This site on a metal-binding protein from Rhodobacterales poses a mixed chemical problem. Hydrophobic side chains on its strands and helix lie among acidic residues, arginines and exposed backbone. An antibody has to cover the nonpolar surface while offering partners to the polar groups it takes out of water.

Target sequence: MRPEKGDAVISVCANCEGGVALYEALGALVGDEPLRLVPCMNACAQGGALAIREPGREAYLFGGVSAAMAPDLVTFLRLYRAAPKGRIEDARPMGALRHCLIGRIPA

Starting antibody Fv: VH: QVQLVQSGAEVKKPGASVKVSCKASGYTFTSYFMHWVRQAPGQGLEWMGEIFPSDGDTNYNEKFKSRVTMTRDTSTSTVYMELSSLRSEDTAVYYCARESSRIGLTLWGQGTTVTVSS VL: DIQMTQSPSSLSASVGDRVTITCRASQGIYKFVAWYQQKPGKAPKLLIYSASKLHTGVPSRFSGSGSGTDFTFTISSLQPEDIATYYCQQYFITIWTFGQGTKLEIK

Modelled complex:
């Protein structure tokens, strides 16, 4: 079941290697979610950087994210929407993406 | 229907401030970035900045950053743009426009004429 | 800031003519260019996004092409209602910027 449109903003680093490819791959899979290319997120050392935030929920920063992980990011969004305050307790459904987490910022 | 309706024309003196409103209807207000674009008489379009109504986060063109403030009121589905320390060169039509993600500015307000004269 | 240099600044053409307008970005912006039409006294209207995609309801005589830094907007057969000023705009990263505009008149 596809998650309903929420207030999350998905920001992809435009300047990281593979960032535009990640943006395009994710854009093909998400609906009307705000998906933005943004300047440097200071997380490019490992490749694609991506942040997800929504008011009242924890924010997540990932690094080393490849375009091939776009389906795992869709799974992340579903879990994020379902979790109280966006706190994901079990990251195993996110596959390889679970290893790309750089940080979480409390709501 | 889906629309953006802006406040009426304003005449201001140099040094004053102006606050233009943009009321959204017919869609989920908090889910789309709102932008402000201005156009001086006989001139082109100039992007001023954006706001995400869900959290109020803004990003401004550096040209205006010291004088512009964008806010929103989610209870009335309205965004505001306030420009302070007005100069004659701020005489323009000011547009709000909603972004459709990955497409562009697909929905525009009717424009608000601000005239700055001594 | 990414500058968009649009040319020509004005042009006149006859009904039925093929009209071409160009836009050059000061740095690579992939395909993230939109084209807007603005008639006197009216708000701009989106015609083309992603360099070449027609927005809903836009007549097929309008087209766009290009990637990287060089972009072209074409009206295949000019119609009387196409009298307007046309703008290119980059939306790769904020600060978003417009070209200076091309005023199109019909002979």
């Amino acid at each position: 079941m596809r998650p309903e449109k929420g207030d999350a903003v998905i920001s992809v680093c435009a300047n990281c290697e593979g960032g535009v490819a990640l943006y395009e791959a994710l854009g093909a899979l998400v609906g009307d979610e705000p998906l933005r290319l943004v300047p440097c997120m200071n997380a490019c050392a490992q490749g694609g950087a991506l942040a997800i935030r929504e008011p009242g929920r924890e924010a997540y920063l990932f690094g080393g994210v490849s375009a091939a992980m776009a389906p795992d990011l869709v799974t992340f969004l579903r879990l994020y929407r379902a979790a109280p305050k966006g706190r994901i307790e079990d990251a195993r459904p996110m596959g390889a993406l679970r290893h790309c987490l750089i940080g979480r910022i409390p709501a | 229907q889906v629309q953006l309706v802006q406040s009426g024309a304003e005449v201001k003196k140099p040094g004053a401030s102006v606050k233009v409103s943009c009321k959204a209807s017919g869609y989920t207000f908090t889910s789309y970035f709102m932008h402000w674009v201005r156009q001086a008489p006989g001139q082109g379009l100039e992007w001023m900045g954006e706001i995400f109504p869900s959290d109020g986060d803004t990003n401004y063109n550096e040209k205006f950053k010291s004088r512009v403030t964008m806010t929103r009121d989610t209870s009335t589905s309205t965004v505001y743009m306030e420009l302070s320390s007005l100069r004659s060169e701020d005489t323009a039509v000011y547009y709000c426009a909603r972004e459709s993600s990955r497409i562009g500015l697909t929905l525009w307000g009717q424009g608000t004429t601000v005239t700055v004269s001594s | 800031d990414i500058q968009m240099t649009q040319s020509p600044s004005s042009l006149s053409a006859s009904v039925g003519d093929r009209v071409t307008i160009t836009c050059r970005a000061s740095q690579g912006i992939y395909k993230f260019v939109a084209w807007y039409q603005q008639k006197p006294g009216k708000a701009p209207k989106l015609l083309i996004y992603s360099a070449s995609k027609l927005h809903t309801g836009v007549p097929s005589r309008f087209s766009g092409s290009g990637s990287g830094t060089d972009f072209t907007f074409t009206i295949s057969s000019l119609q009387p209602e196409d009298i307007a000023t046309y703008y290119c705009q980059q939306y790769f990263i904020t600060i978003w910027t417009f070209g200076q505009g091309t005023k199109l008149e019909i002979k």

Numbering is sequential along each chain and does not follow an antibody scheme. All structures and outcomes here come from computation rather than experiment. Each variant is made from, and compared with, the incumbent, meaning the best design so far.

## Heavy-chain F52->E

In CDR-H2, F52 rests against the target's D7, V9 and P34. Replacing it with glutamate is predicted to be harmful. E52 pairs with target R53, but heavy-chain D57 loses its own salt bridge there, and heavy-chain S101 loses a hydrogen bond to the target's E33 backbone. The variant seems to give up aromatic packing merely to exchange one ion pair for another.

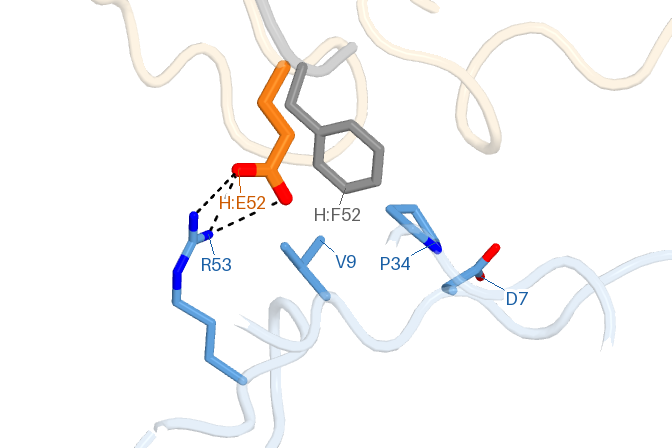
Heavy-chain F52->E near target D7, V9, P34 and R53, with the old side chain gray, the new one orange and target residues blue. The close-ups each come from a single predicted structure, whose polar contacts are dashed; the discussion ignores those that don't recur across predictions.

## Heavy-chain S31->P

S31 in CDR-H1 touches target K5 and hydrogen-bonds to D7. Proline is predicted to be harmless but no improvement, so the incumbent stays. Its ring lies against both residues, which may offset the missing hydrogen bond.

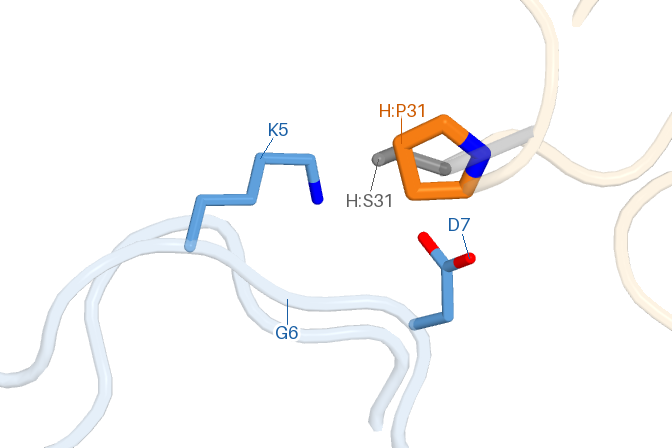
Heavy-chain S31->P beside target K5, G6 and D7.

## Heavy-chain S31->M and R102->L, light-chain W96->D

Heavy-chain S31 meets target K5 and D7, and light-chain W96 grazes R36. Heavy-chain R102, in CDR-H3, lies along target Y23, G27 and L35 and hydrogen-bonds to the backbone of G31 and E33. The variant is expected to be a far weaker binder and is dropped. It cannot be placed reliably on the target. Leucine cannot make arginine's hydrogen bonds, but any of the mutations could be responsible.

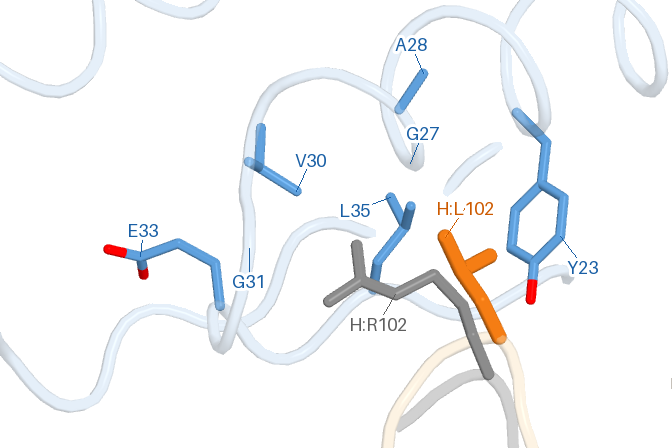
Heavy-chain R102->L with target Y23, G27, G31, E33 and L35.

## Light-chain F92->L

F92 in CDR-L3 covers target A14 and L37. With leucine, a weaker binder is expected, and phenylalanine stays. L92 only brushes L37, suggesting that the smaller side chain cannot span this hydrophobic patch.

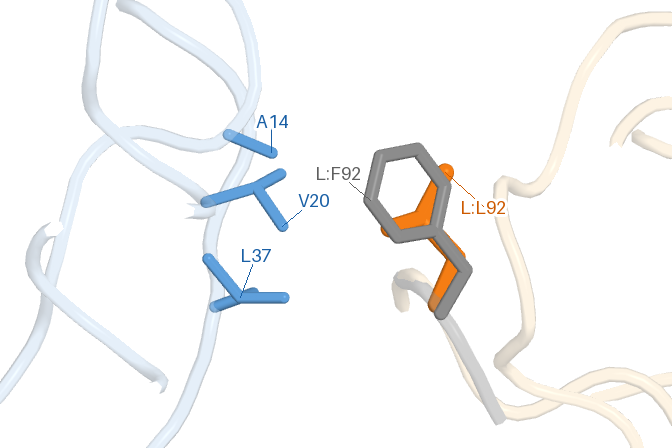
Light-chain F92->L near target A14, V20 and L37.

## Heavy-chain F52->Y

This mutation adds a hydroxyl to the ring that meets target D7, V9 and P34. It is predicted to be helpful, and the variant becomes the incumbent. Y52 stays against V9 and P34 and hydrogen-bonds to the backbone of D7. The likely benefit is a polar contact gained without sacrificing the ring.

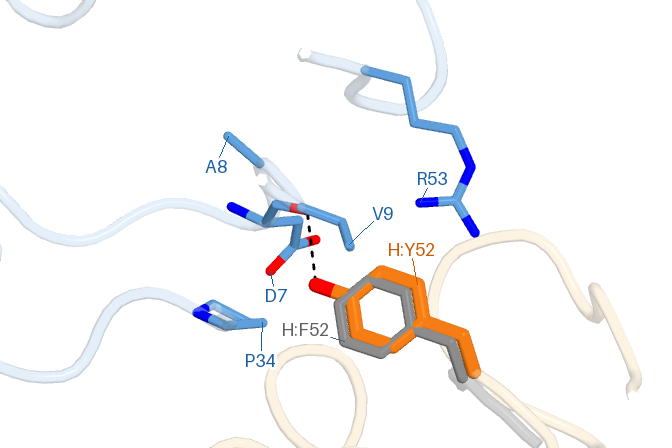
Heavy-chain F52->Y among target D7, A8, V9, P34 and R53.

## Heavy-chain F33->Q, H35->W and R102->L

In CDR-H1, F33 sits against target V9 and R36, while H35 just reaches R36. R102 contacts target Y23, G27 and L35 and bonds to the backbone of G27, G31 and E33. Together the mutations are predicted to be very harmful, and none is kept. No dependable model of the complex emerges. R102->L has now appeared in two poor combinations, which casts suspicion on it without isolating its effect.

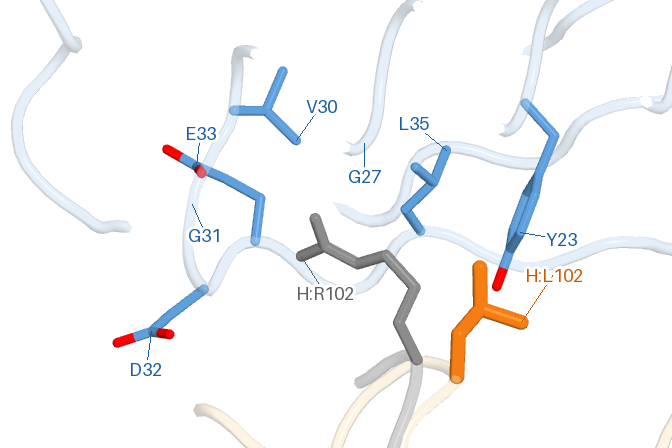
Heavy-chain R102->L, overlaid on the earlier design's pose, with target Y23, G27, G31, E33 and L35.

## Heavy-chain F33->W

Here the ring touching target V9 and R36 is enlarged. The result is expected to be a weaker binder, so the incumbent stands. W33 keeps R36 but loses V9, while light-chain I93 gains contact with target V38 and P39. The bulkier indole may shift the fit, at a cost that the new contacts do not repay.

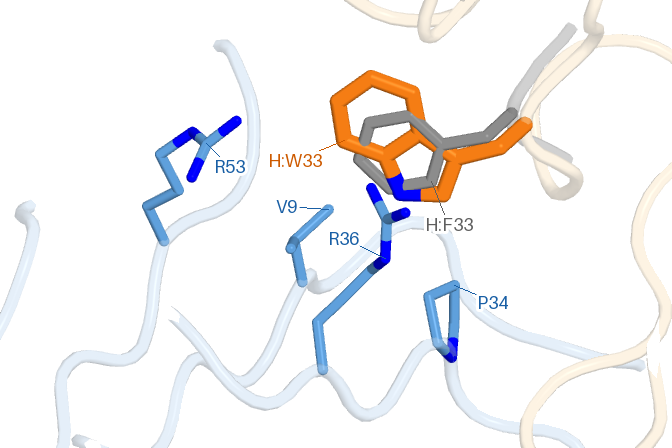
Heavy-chain F33->W with target V9, P34, R36 and R53.

## Light-chain F92->L with heavy-chain Y52 present

The same mutation of F92, which still covers target A14 and L37, is now made in the current incumbent. It is again predicted to be harmful and is discarded. Leucine retains only a glancing contact with L37, so the preference for the larger ring appears to hold in both backgrounds.

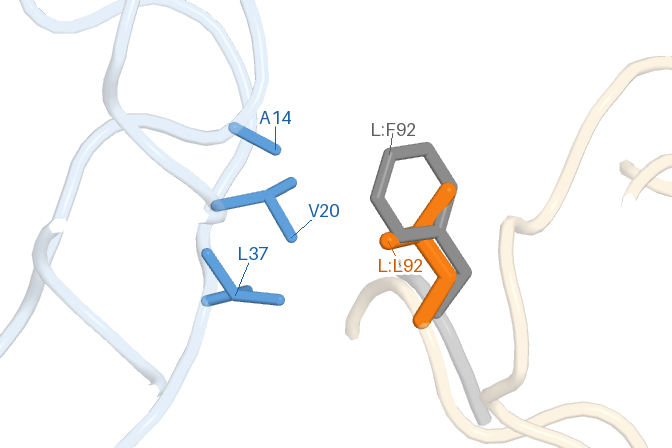
Light-chain F92->L beside target A14, V20 and L37.

## Heavy-chain S31->D

In the incumbent, S31 hydrogen-bonds to target D7. Aspartate is expected to give a weaker binder and is not adopted. It puts a negative charge close to D7, and heavy-chain S54 loses both its hydrogen bond and its packing with that residue. Repulsion between the carboxylates probably unsettles this corner of the interface.

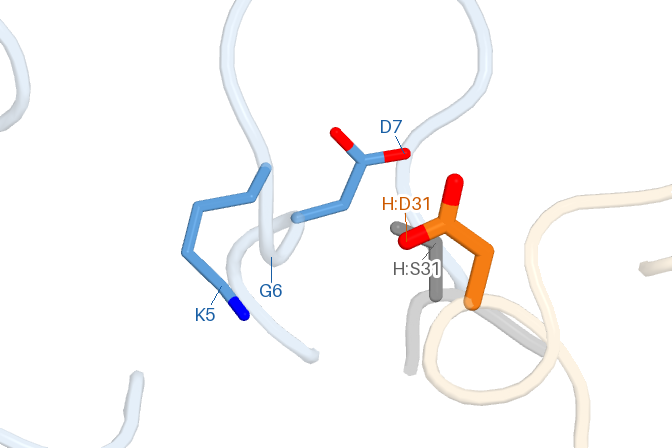
Heavy-chain S31->D near target K5, G6 and D7.

## Light-chain F32->Y

F32 in CDR-L1 lies on target V20, Y23 and L37. The tyrosine variant is expected to be a stronger binder and takes over as incumbent. Its ring keeps those contacts while its hydroxyl hydrogen-bonds to target E24. As at heavy-chain position 52, the gain seems to come from reaching a polar partner at the edge of a hydrophobic patch.

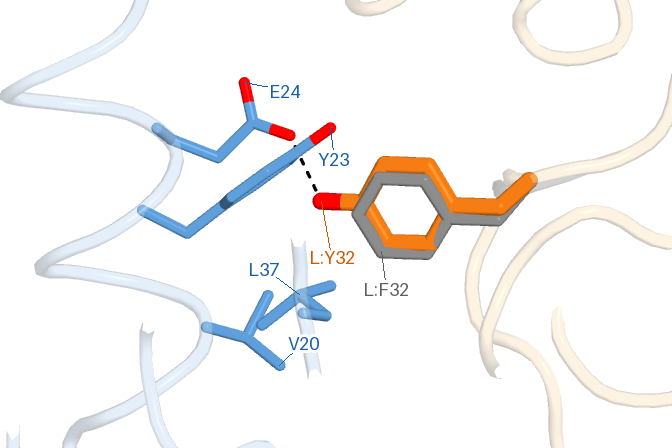
Light-chain F32->Y with target V20, Y23, E24 and L37.

## Heavy-chain Y32->H

The heavy chain's Y32, in CDR-H1, leans on target K5. Histidine is predicted to be neutral, leaving the incumbent unchanged. H32 makes no persistent contact with the target, which suggests that the K5 contact contributes little.

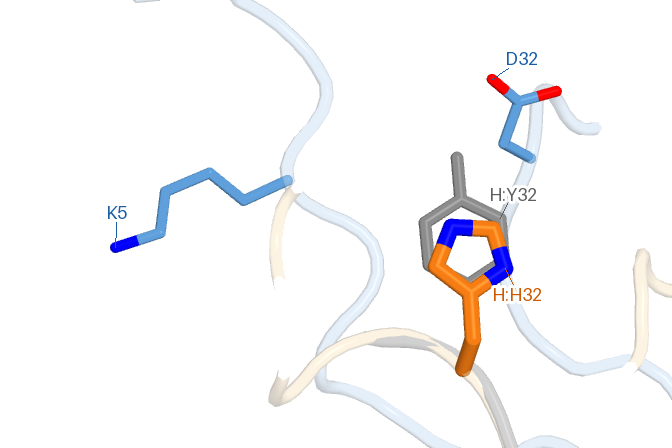
Heavy-chain Y32->H with target K5 and D32.

## Heavy-chain E50->W, light-chain Y32->W and F92->A

Heavy-chain E50 in CDR-H2 forms a salt bridge with target R36. Light-chain Y32 meets target V20, Y23, E24 and L37, and light-chain F92 covers A14 and L37. A much weaker binder is expected, and the variant is set aside. Its position on the target is uncertain. Losing an ion pair, adding bulk and uncovering hydrophobic surface could all contribute, but their shares cannot be separated.

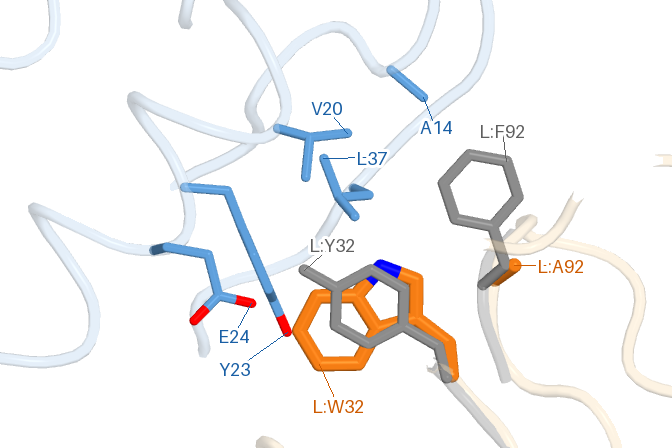
Light-chain Y32->W and F92->A, overlaid on the earlier design's pose, with target A14, V20, Y23, E24 and L37.

## Heavy-chain S54->Q

S54 in CDR-H2 hydrogen-bonds to target D7 and nestles against D7 and P55. Glutamine is predicted to be very harmful, so serine stays. Q54 still touches both residues, but its hydrogen bond is gone, as is the one from heavy-chain T30 to D7. The longer side chain probably disrupts a polar network that suits a short hydroxyl.

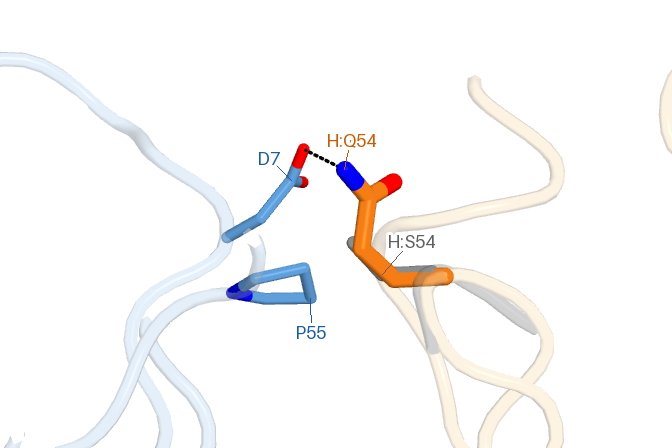
Heavy-chain S54->Q beside target D7 and P55.

## Heavy-chain S31->P and Y32->H, light-chain I93->T

Heavy-chain S31 and Y32 both touch target K5, and S31 also bonds to D7. Light-chain I93 in CDR-L3 only skims target A14, L37, V38 and P39. The combination is predicted to be helpful, and all three mutations enter the incumbent.

Heavy-chain P31 now rests on D7, H32 has no lasting target contact, and light-chain T93 settles against V38 and P39. Each heavy-chain mutation was neutral alone, so a better fit of the smaller threonine is a plausible explanation. However, I93->T is not tested alone, and the mutations may act together.

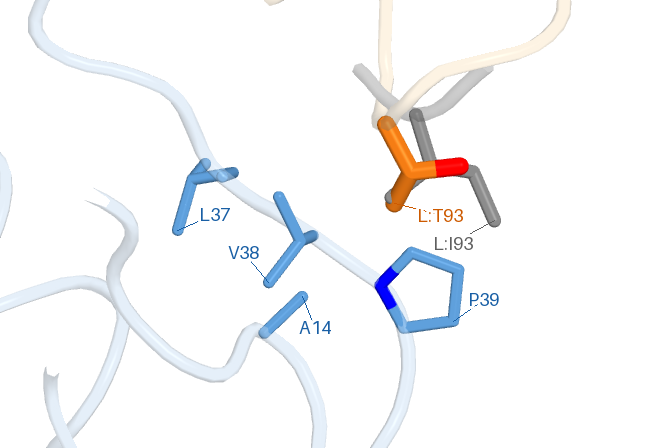
Light-chain I93->T with target A14, L37, V38 and P39.

## Heavy-chain E99->D

E99 in CDR-H3 forms a salt bridge with target R36, and aspartate offers the same charge on a side chain one methylene shorter. The mutation is predicted to be severely harmful and is rejected. There is no trustworthy complex from which to read new contacts, but the result suggests that pairing with R36 depends on reach as well as charge.

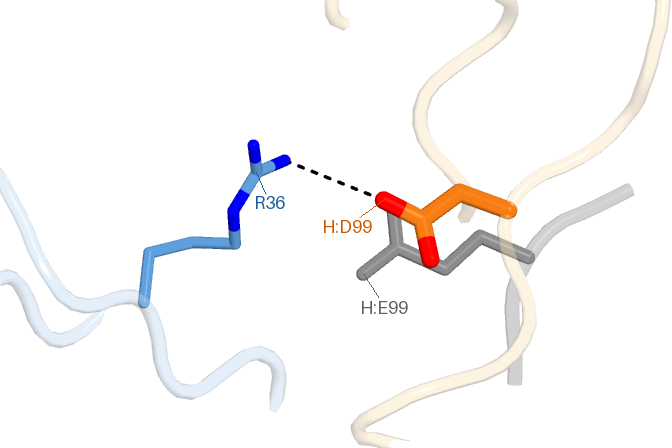
Heavy-chain E99->D with target R36.

## Heavy-chain Y52->M

Y52 bonds to the backbone of target D7 and covers V9 and P34. Methionine is expected to make a weaker binder, and tyrosine is retained. M52 keeps V9 and P34 but lacks the backbone bond. Elsewhere in the heavy chain, P31 loses contact with D7, S54 loses its hydrogen bond to D7, and F33 parts from P34. Tyrosine may therefore also help hold its neighbours in place.

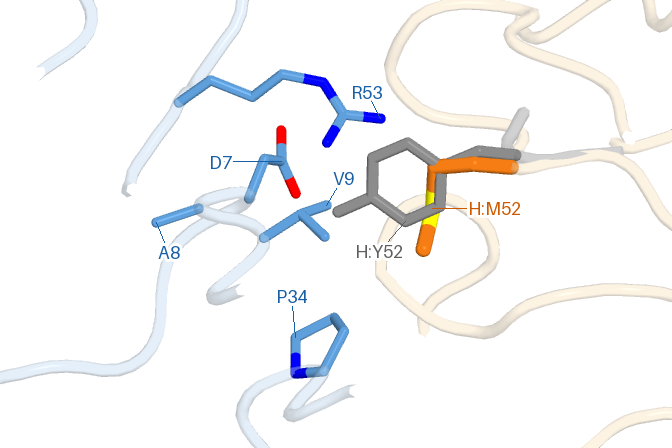
Heavy-chain Y52->M among target D7, A8, V9, P34 and R53.

## Heavy-chain E50->R

This mutation reverses the charge of E50, a salt-bridge partner of target R36. A far weaker binder is expected, and the incumbent remains. The variant finds no convincing placement, probably because a long positive side chain now faces an arginine where an acid used to be.

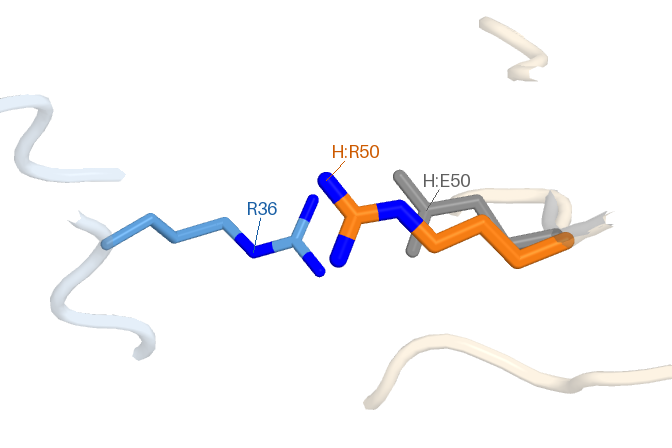
Heavy-chain E50->R, overlaid on the earlier design's pose, with target R36.

## The resulting design

The best design carries heavy-chain S31->P, Y32->H and F52->Y with light-chain F32->Y and I93->T. It is expected to be a far stronger binder than the starting antibody.

Final sequence: VH: QVQLVQSGAEVKKPGASVKVSCKASGYTFTPHFMHWVRQAPGQGLEWMGEIYPSDGDTNYNEKFKSRVTMTRDTSTSTVYMELSSLRSEDTAVYYCARESSRIGLTLWGQGTTVTVSS VL: DIQMTQSPSSLSASVGDRVTITCRASQGIYKYVAWYQQKPGKAPKLLIYSASKLHTGVPSRFSGSGSGTDFTFTISSLQPEDIATYYCQQYFTTIWTFGQGTKLEIK

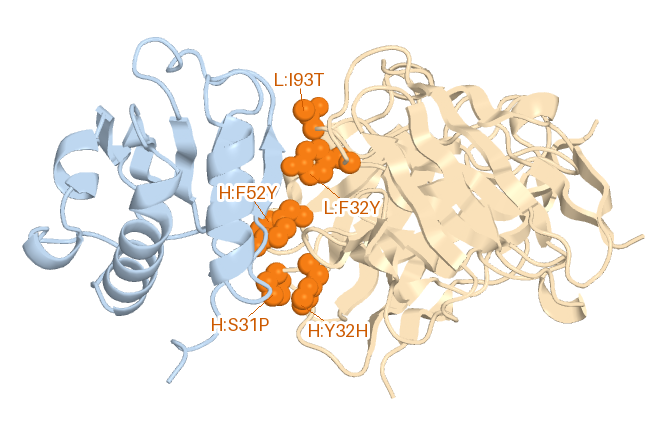
The whole final complex, with the target pale blue, the binder pale orange and side chains that differ from the start as orange spheres.

## What the predictions favor

The predictions favor glutamates at heavy-chain positions 50 and 99, paired with target R36. Around target D7, V9 and P34, they favor heavy-chain tyrosine at 52, a small serine at 54 and phenylalanine over tryptophan at 33. Heavy-chain position 31 accepts serine or proline, and position 32 tyrosine or histidine. In the modelled interface, heavy-chain D55 and D57 also pair with target R53, while heavy-chain S101 and R102 bond to exposed backbone, although no variant changes any of these alone.

On the light chain, aromatic rings suit the hydrophobic surface around target L37: phenylalanine at 92, and tyrosine at 32, where it also reaches E24. Threonine at 93 fits against target V38 and P39, though its support comes only from a combination.

The changes to avoid are shortening or reversing the acids that face R36, placing an acid beside D7, lengthening heavy-chain S54, and replacing the rings at heavy-chain 52 or light-chain 92 with nonaromatic side chains. The clearest predicted gains come from keeping a well-seated ring and adding a hydroxyl where the target offers a partner.